User: The target is 7,8-dihydroneopterin aldolase from Flavobacteriales: MGIIRVSGITVYAYHGCLEEESLIGSEYRVDVSLHCDFSSAAASDKLDETIDYVRVHEIVREQMAVRSKLLEHVGRRIIEATKAEFNMLKQVTVQVAKINPPINGMAREVSIEITG

The starting design is an 89-residue minibinder: QLEDYKKFARDLKKLRKRFPKRKYVVALVNDLLAQIKEAIKNGEPSKPFRSNARKLDLLLDILRERAKGLTDSDYELFKKLKKIAKIFQ

Predicted structure:
Amino acid sequence: MGIIRVSGITVYAYHGCLEEESLIGSEYRVDVSLHCDFSSAAASDKLDETIDYVRVHEIVREQMAVRSKLLEHVGRRIIEATKAEFNMLKQVTVQVAKINPPINGMAREVSIEITG
Amino acid sequence: QLEDYKKFARDLKKLRKRFPKRKYVVALVNDLLAQIKEAIKNGEPSKPFRSNARKLDLLLDILRERAKGLTDSDYELFKKLKKIAKIFQ
Repeated sequence: MGIIRVSGITVYAYHGCLEEESLIGSEYRVDVSLHCDFSSAAASDKLDETIDYVRVHEIVREQMAVRSKLLEHVGRRIIEATKAEFNMLKQVTVQVAKINPPINGMAREVSIEITG
Repeated sequence: QLEDYKKFARDLKKLRKRFPKRKYVVALVNDLLAQIKEAIKNGEPSKPFRSNARKLDLLLDILRERAKGLTDSDYELFKKLKKIAKIFQ
């Protein structure tokens, strides 16, 4: 059992409950941890025996381009889309962080982390 | 410059007072006011401040298009704020 990480994915997106958020947008950071048994690929050095993390990055960007009100919702969509495409996955953990959020306070980010 | 920061802060407070029930306006103005104090102390605006100045520029367009009951005074406030926001972007 191992972990593949695609970390620090930055994307501009329009999530949030406020009307202004859907029109103005925010910068986001997404981090993905993919739990799978890649022992076969580690032994064989064959690319098709592991997760194509370039494709994982594309899935994240595609899902972030579809607006959700809740960060939890887009996080869930990323997990579902990733697992649907890579059946060797045992578990996926996703963190979605809204950078410089409009929360009437001095916070650098608001984030959720979801495992599924 | 200090006078630009002071003018910006005064006009931001007017904007907050004018739209006290729009949560986004209140949150952005409060963040910008804190960031102005930080920029004065540090001698330069931060990246988050410049980002929020750009968001203010966009917000003013949204308010002009979608807010109801706008007066000539509101339009003048928006014009002043847009001008200053562009300086800090």

Where do they meet?

Advisor: Mainly through its helices 2 and 3, the binder faces a target helix bearing acidic E19, E20 and E21 and hydrophobic L23 and I24, the target loop beginning at N100, and target strand residue Y12. All structures here, and every gain, loss or tie in binding, are computed rather than measured. Each trial is compared with the parent sequence, the best design so far.

User: Is L59F likely to harm binding?

Advisor: Yes, it is predicted to be harmful. Binder L59, in helix 3, rests against target I24. Phenylalanine keeps that contact and reaches target E20, but binder Y24 loses target E21, suggesting that the ring crowds its neighbour.

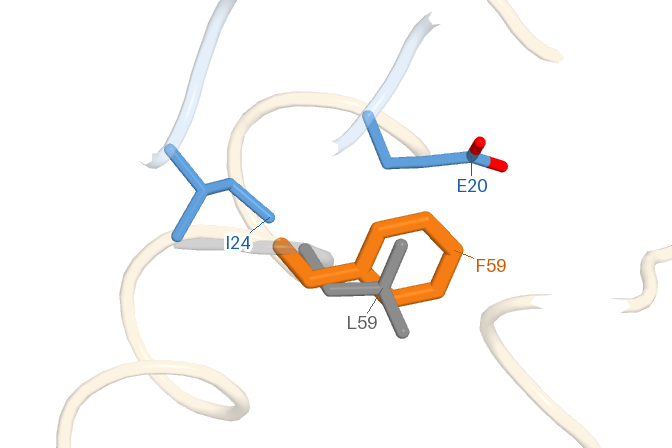
L59F beside target E20 and I24, with the old side chain gray, the new one orange and target residues blue. Dashes in these pictures mark polar contacts in a single prediction; only those that persist from model to model count as bonds in the text.

User: Does I62V strengthen the binder's hold?

Advisor: No, predicted binding stays roughly where it was. The smaller valine still covers target L23 and I24 from helix 3, and binder K55 gains a hydrogen bond to the target N100 backbone. The parent sequence keeps isoleucine.

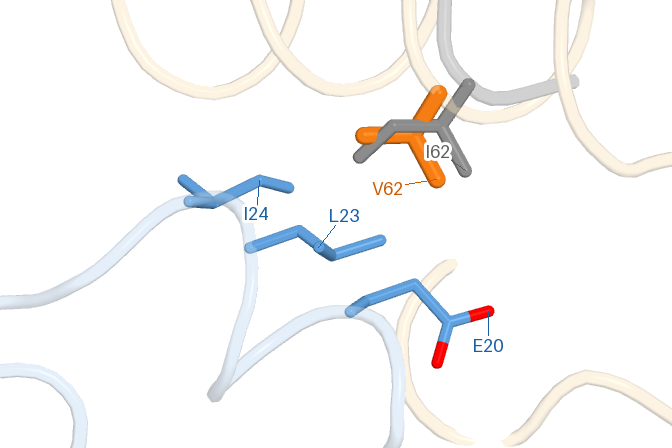
I62V with target E20, L23 and I24.

User: Is Q35Y+L58K a stronger or weaker binder than the parent sequence?

Advisor: Stronger, by prediction, and both mutations are carried forward. In helix 2, Q35 only grazes target N100, whereas tyrosine lies against target M106. In helix 3, lysine preserves leucine's contact with target I24 and adds a hydrogen bond to target Y12, as suits a long chain with a polar tip.

Binder L28 also gains target P102, and binder D31 bonds to the target I103 backbone, while binder N52 and R54 lose hydrogen bonds. Neither mutation can be credited alone.

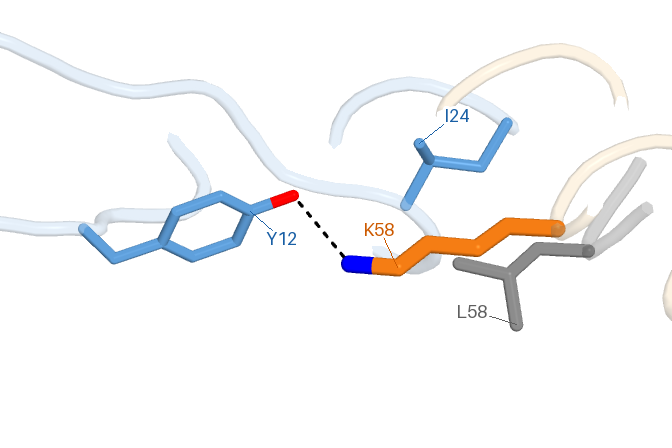
L58K with target Y12 and I24.

User: Does K23H leave binding intact?

Advisor: No, it severely impairs predicted binding. Binder K23, in helix 2, hardly reaches target L18. Histidine hydrogen-bonds to target E20, but binder R22 loses its salt bridge to that same glutamate. This may be a poor exchange, and contacts with the target loop disappear too.

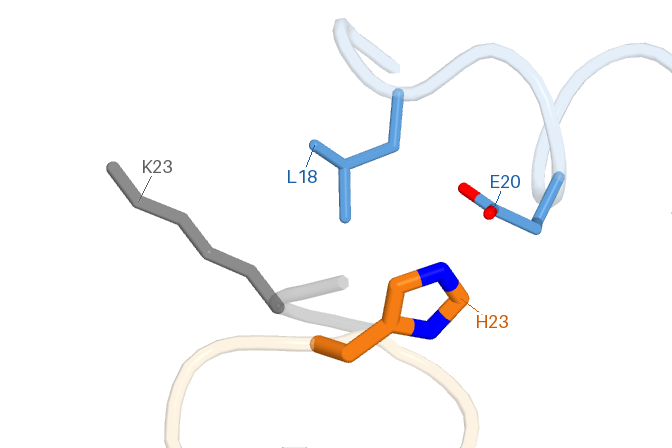
K23H with target L18 and E20.

User: Does Y35W+K47F sacrifice binding strength?

Advisor: Yes, computed strength falls. Tryptophan meets target M106 as tyrosine does, and binder position 47, in helix 3, only brushes target N100 either way. Binder A27 and D31 trade packing against target N104 for P102, hinting that helix 2 shifts, though either mutation could be responsible.

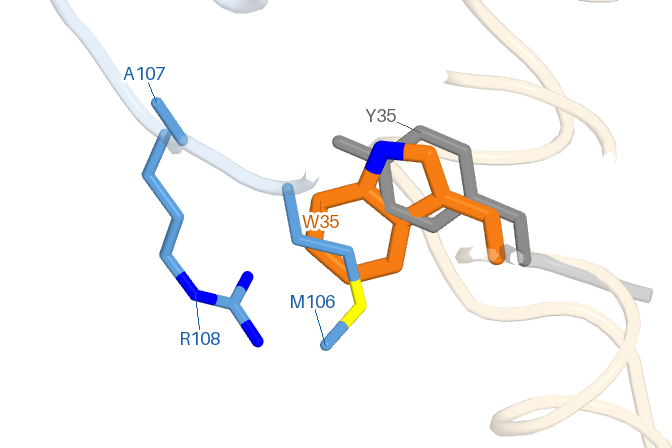
Y35W with target M106, A107 and R108.

User: Is Y24L+P48K likely to be harmful?

Advisor: Yes, the expected harm is large. In the parent sequence, Y24 of helix 2 nestles among target L18, E20, E21, I24 and P102, while P48 of helix 3 meets target N100. The variant cannot be placed reliably. Losing the broad aromatic ring is a plausible cause, but this trial does not isolate it.

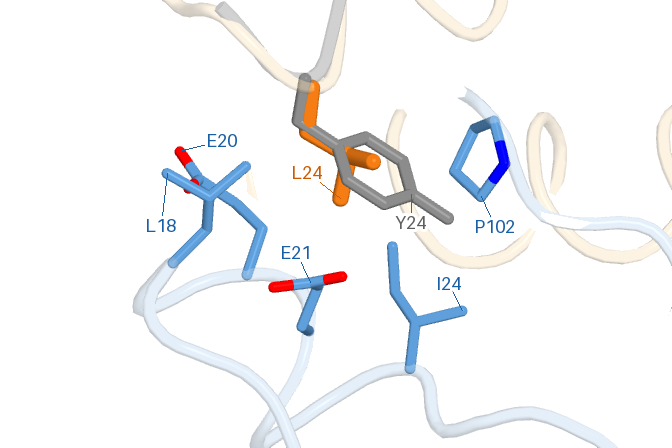
Y24L with target L18, E20, E21, I24 and P102.

User: Does Y24G+L59N tighten the hold on the target?

Advisor: No, predicted binding gets far weaker, and no dependable arrangement emerges. Glycine removes the ring spanning the target's helix and loop, and asparagine puts a polar group where leucine covers target I24. Both changes probably cost hydrophobic packing.

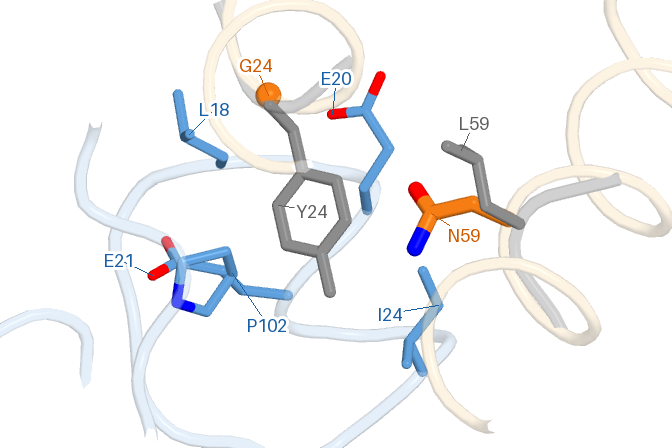
Y24G+L59N laid onto the parent sequence's pose, with target L18, E20, E21, I24 and P102.

User: Is the R66K variant stronger or weaker?

Advisor: Neither, it is modelled about on par, so arginine stays. Binder R66, in helix 3, forms a salt bridge with target E19 and touches target L23. Lysine keeps only the latter contact, suggesting that the bridge is dispensable.

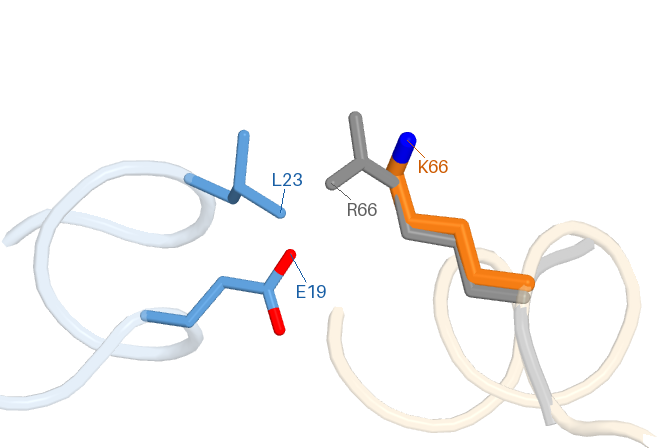
R66K with target E19 and L23.

User: Does binding survive P48L+L59F intact?

Advisor: No, it is predicted to suffer greatly. Leucine keeps proline's contact with target N100, bonds to it through the backbone and reaches target R108. Phenylalanine again touches target E20 and I24. However, binder L28 loses target P102, and binder D31 loses hydrogen bonds to the target I103 and N104 backbone, which may outweigh the gains.

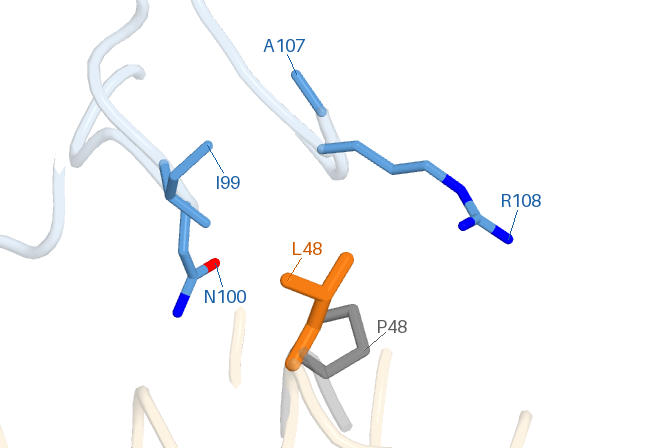
P48L with target I99, N100, A107 and R108.

User: Does R66E give up binding strength?

Advisor: Yes, predicted strength drops. The salt bridge to target E19 and the contact with target L23 vanish, leaving like charges close together. Since lysine loses the bridge without evident cost, repulsion or the lost packing is the likelier explanation.

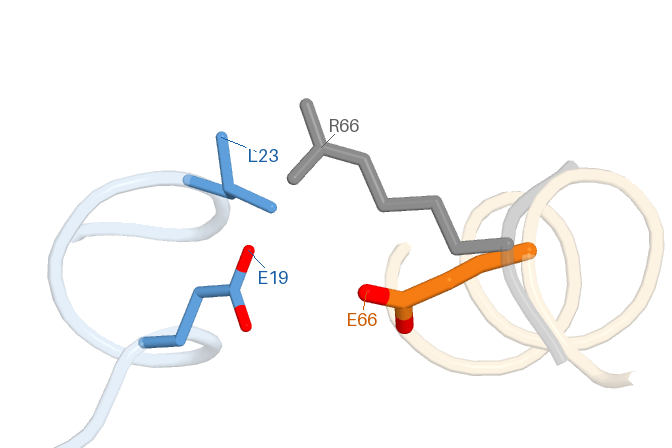
R66E with target E19 and L23.

User: Is D31R+P48R likely to hurt binding?

Advisor: Yes, badly, according to the prediction. Binder D31, in helix 2, hydrogen-bonds to the backbone of target I103, N104 and G105. Arginine instead touches target N100 and bonds to the target P101 backbone. Binder R48, replacing proline's contact with target N100, sits near positively charged target R108. Both the altered loop grip and repulsion could contribute.

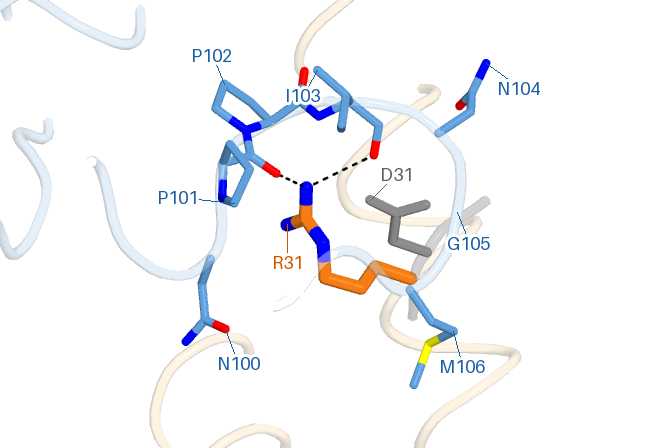
D31R with the target loop from N100 to M106.

User: Does L28K+K55W strengthen binding?

Advisor: No, modelled binding gets much weaker. In helix 2, lysine swaps leucine's nonpolar contact with target P102 for a hydrogen bond to the target N100 backbone. In helix 3, tryptophan keeps target I24, reaches target Y12 and bonds to the target G25 backbone. It forfeits K55's contact with target P102 and its hydrogen bonds to target S26 and the N100 backbone. The original pair apparently fits this surface better.

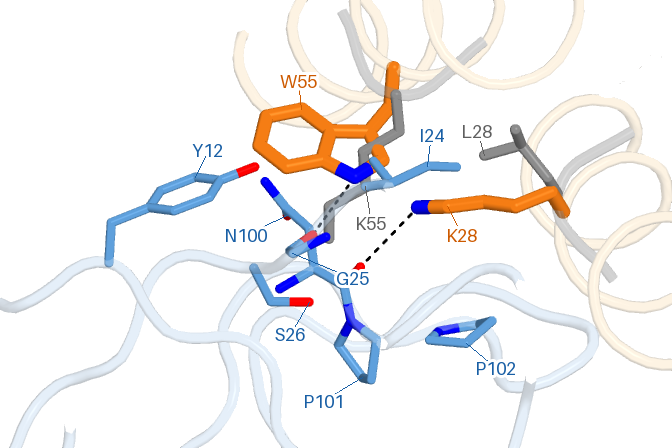
L28K+K55W with target Y12, I24, G25, S26, N100, P101 and P102.

User: Is A27L+L28W stronger or weaker than the parent sequence?

Advisor: Weaker, as computed. In helix 2, A27 touches target I103 and N104, while leucine there touches P102 and N104. Tryptophan loses L28's contact with target P102 and finds no lasting partner, so the pair may be too bulky.

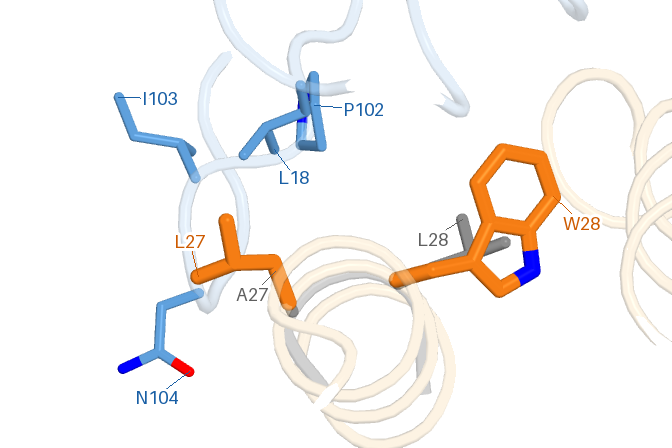
A27L+L28W with target L18, P102, I103 and N104.

User: Does L59R leave binding intact?

Advisor: No, predicted binding falls sharply. Arginine retains target I24 and forms a salt bridge with target E20, but binder R22 loses its own bridge there. Binder Y24 also loses target E21, and binder R66 loses target L23. As with phenylalanine, a larger side chain seems to disturb its neighbours.

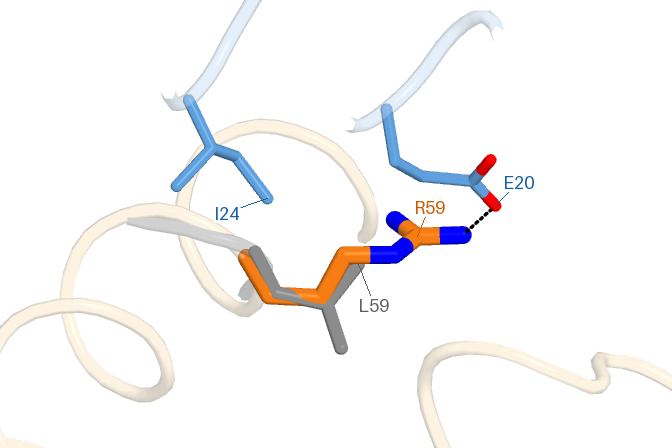
L59R with target E20 and I24.

User: Does Y35F sacrifice strength?

Advisor: Yes, strength is expected to decline. The ring still meets target M106, but binder L28 loses target P102 and binder D31 loses packing against target N104, despite new bonds to target N100. Only a hydroxyl is removed, so a polar tip may help seat helix 2.

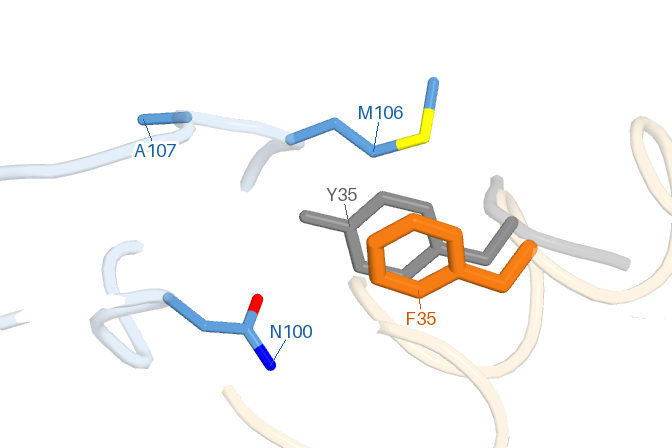
Y35F with target N100, M106 and A107.

User: Is Y35R likely to be harmful?

Advisor: No, it is predicted to be neutral, and tyrosine stays. Arginine also lies along target M106, although binder D31 loses bonds to the target I103 and N104 backbone. This fits a preference for a long side chain with a polar end.

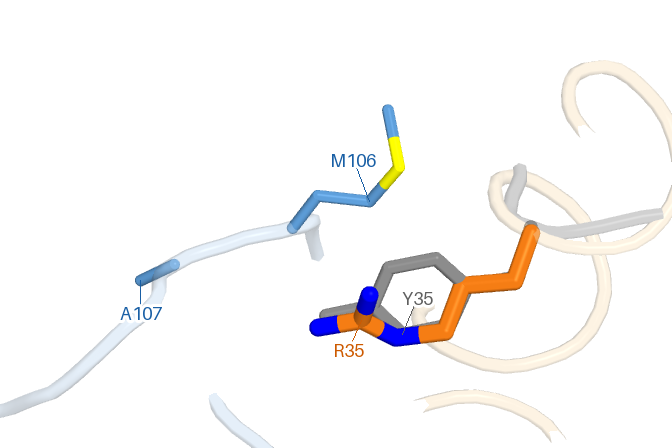
Y35R with target M106 and A107.

User: Does A34L strengthen the hold?

Advisor: No, computed binding stays about level, and alanine remains. Either residue touches target M106 from helix 2, while binder K55 loses target P102 in the variant. Extra bulk seems to add little.

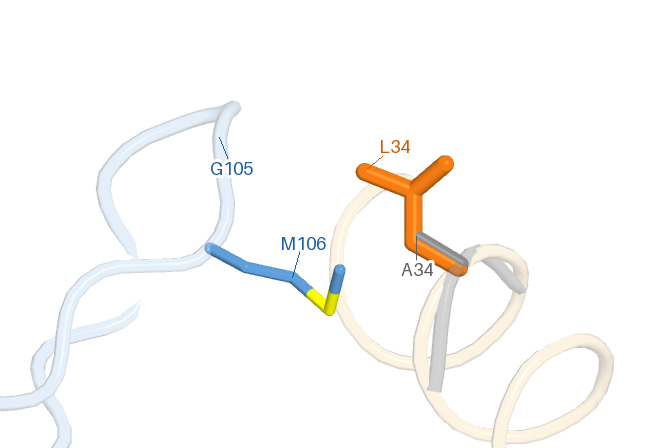
A34L with target G105 and M106.

User: Is the D31T variant stronger or weaker?

Advisor: Stronger in the prediction, so it becomes the parent sequence. Threonine keeps aspartate's hydrogen bonds to the backbone of target I103, N104 and G105, and its packing moves from N104 and G105 to P102 and G105. A hydroxyl paired with a methyl probably suits this mixed surface without burying a charge, even though binder A27 and A34 lose their loop contacts.

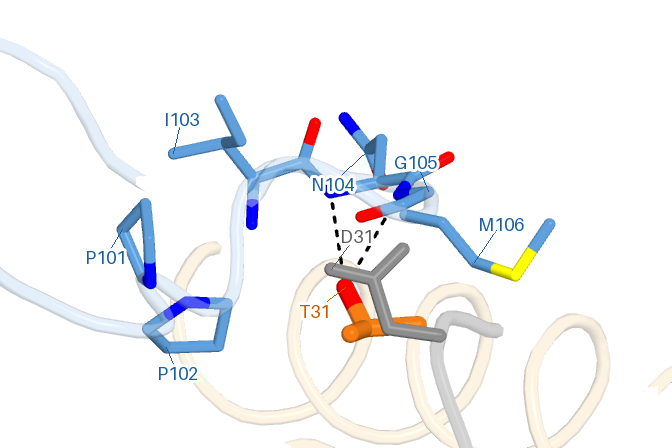
D31T with the target loop from P101 to M106.

User: Which design is best overall?

Advisor: The one carrying D31T+Q35Y+L58K, predicted to bind far better than the start: QLEDYKKFARDLKKLRKRFPKRKYVVALVNTLLAYIKEAIKNGEPSKPFRSNARKLDKLLDILRERAKGLTDSDYELFKKLKKIAKIFQ

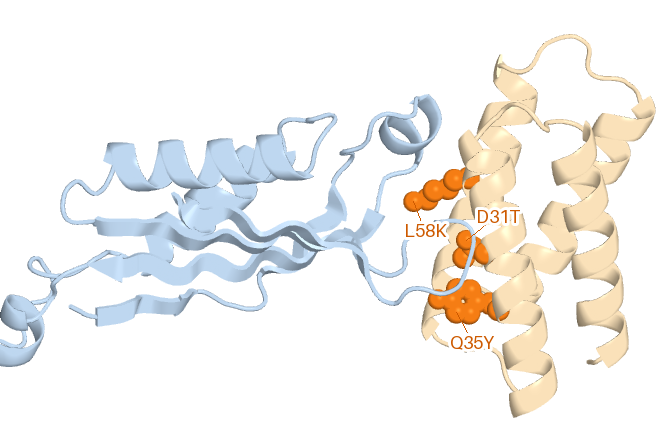
The final complex, with the target pale blue, the binder pale orange and the side chains of D31T+Q35Y+L58K as orange spheres.

User: What does this target want from a binder?

Advisor: At the target helix, the predictions favor keeping the binder's aromatic Y24, leucine at 59 and isoleucine or valine at 62, all around target I24. They also favor binder R22 paired with target E20, and a positive residue at binder 66 near target E19.

Along the target loop, they favor binder L28 against target P102, a small hydrogen-bonding threonine at binder 31, and a polar-tipped tyrosine or arginine at binder 35 against target M106. Binder K55 and K58 combine packing with hydrogen bonds, and binder P48 rests on target N100, though the evidence for these, as for Y24 and L28, comes from paired mutations.

The predictions disfavor larger residues at binder 59, negative charge at 66, and new partners for target E20 that displace binder R22. Added contacts are a poor bargain when they unsettle the grip on the target loop.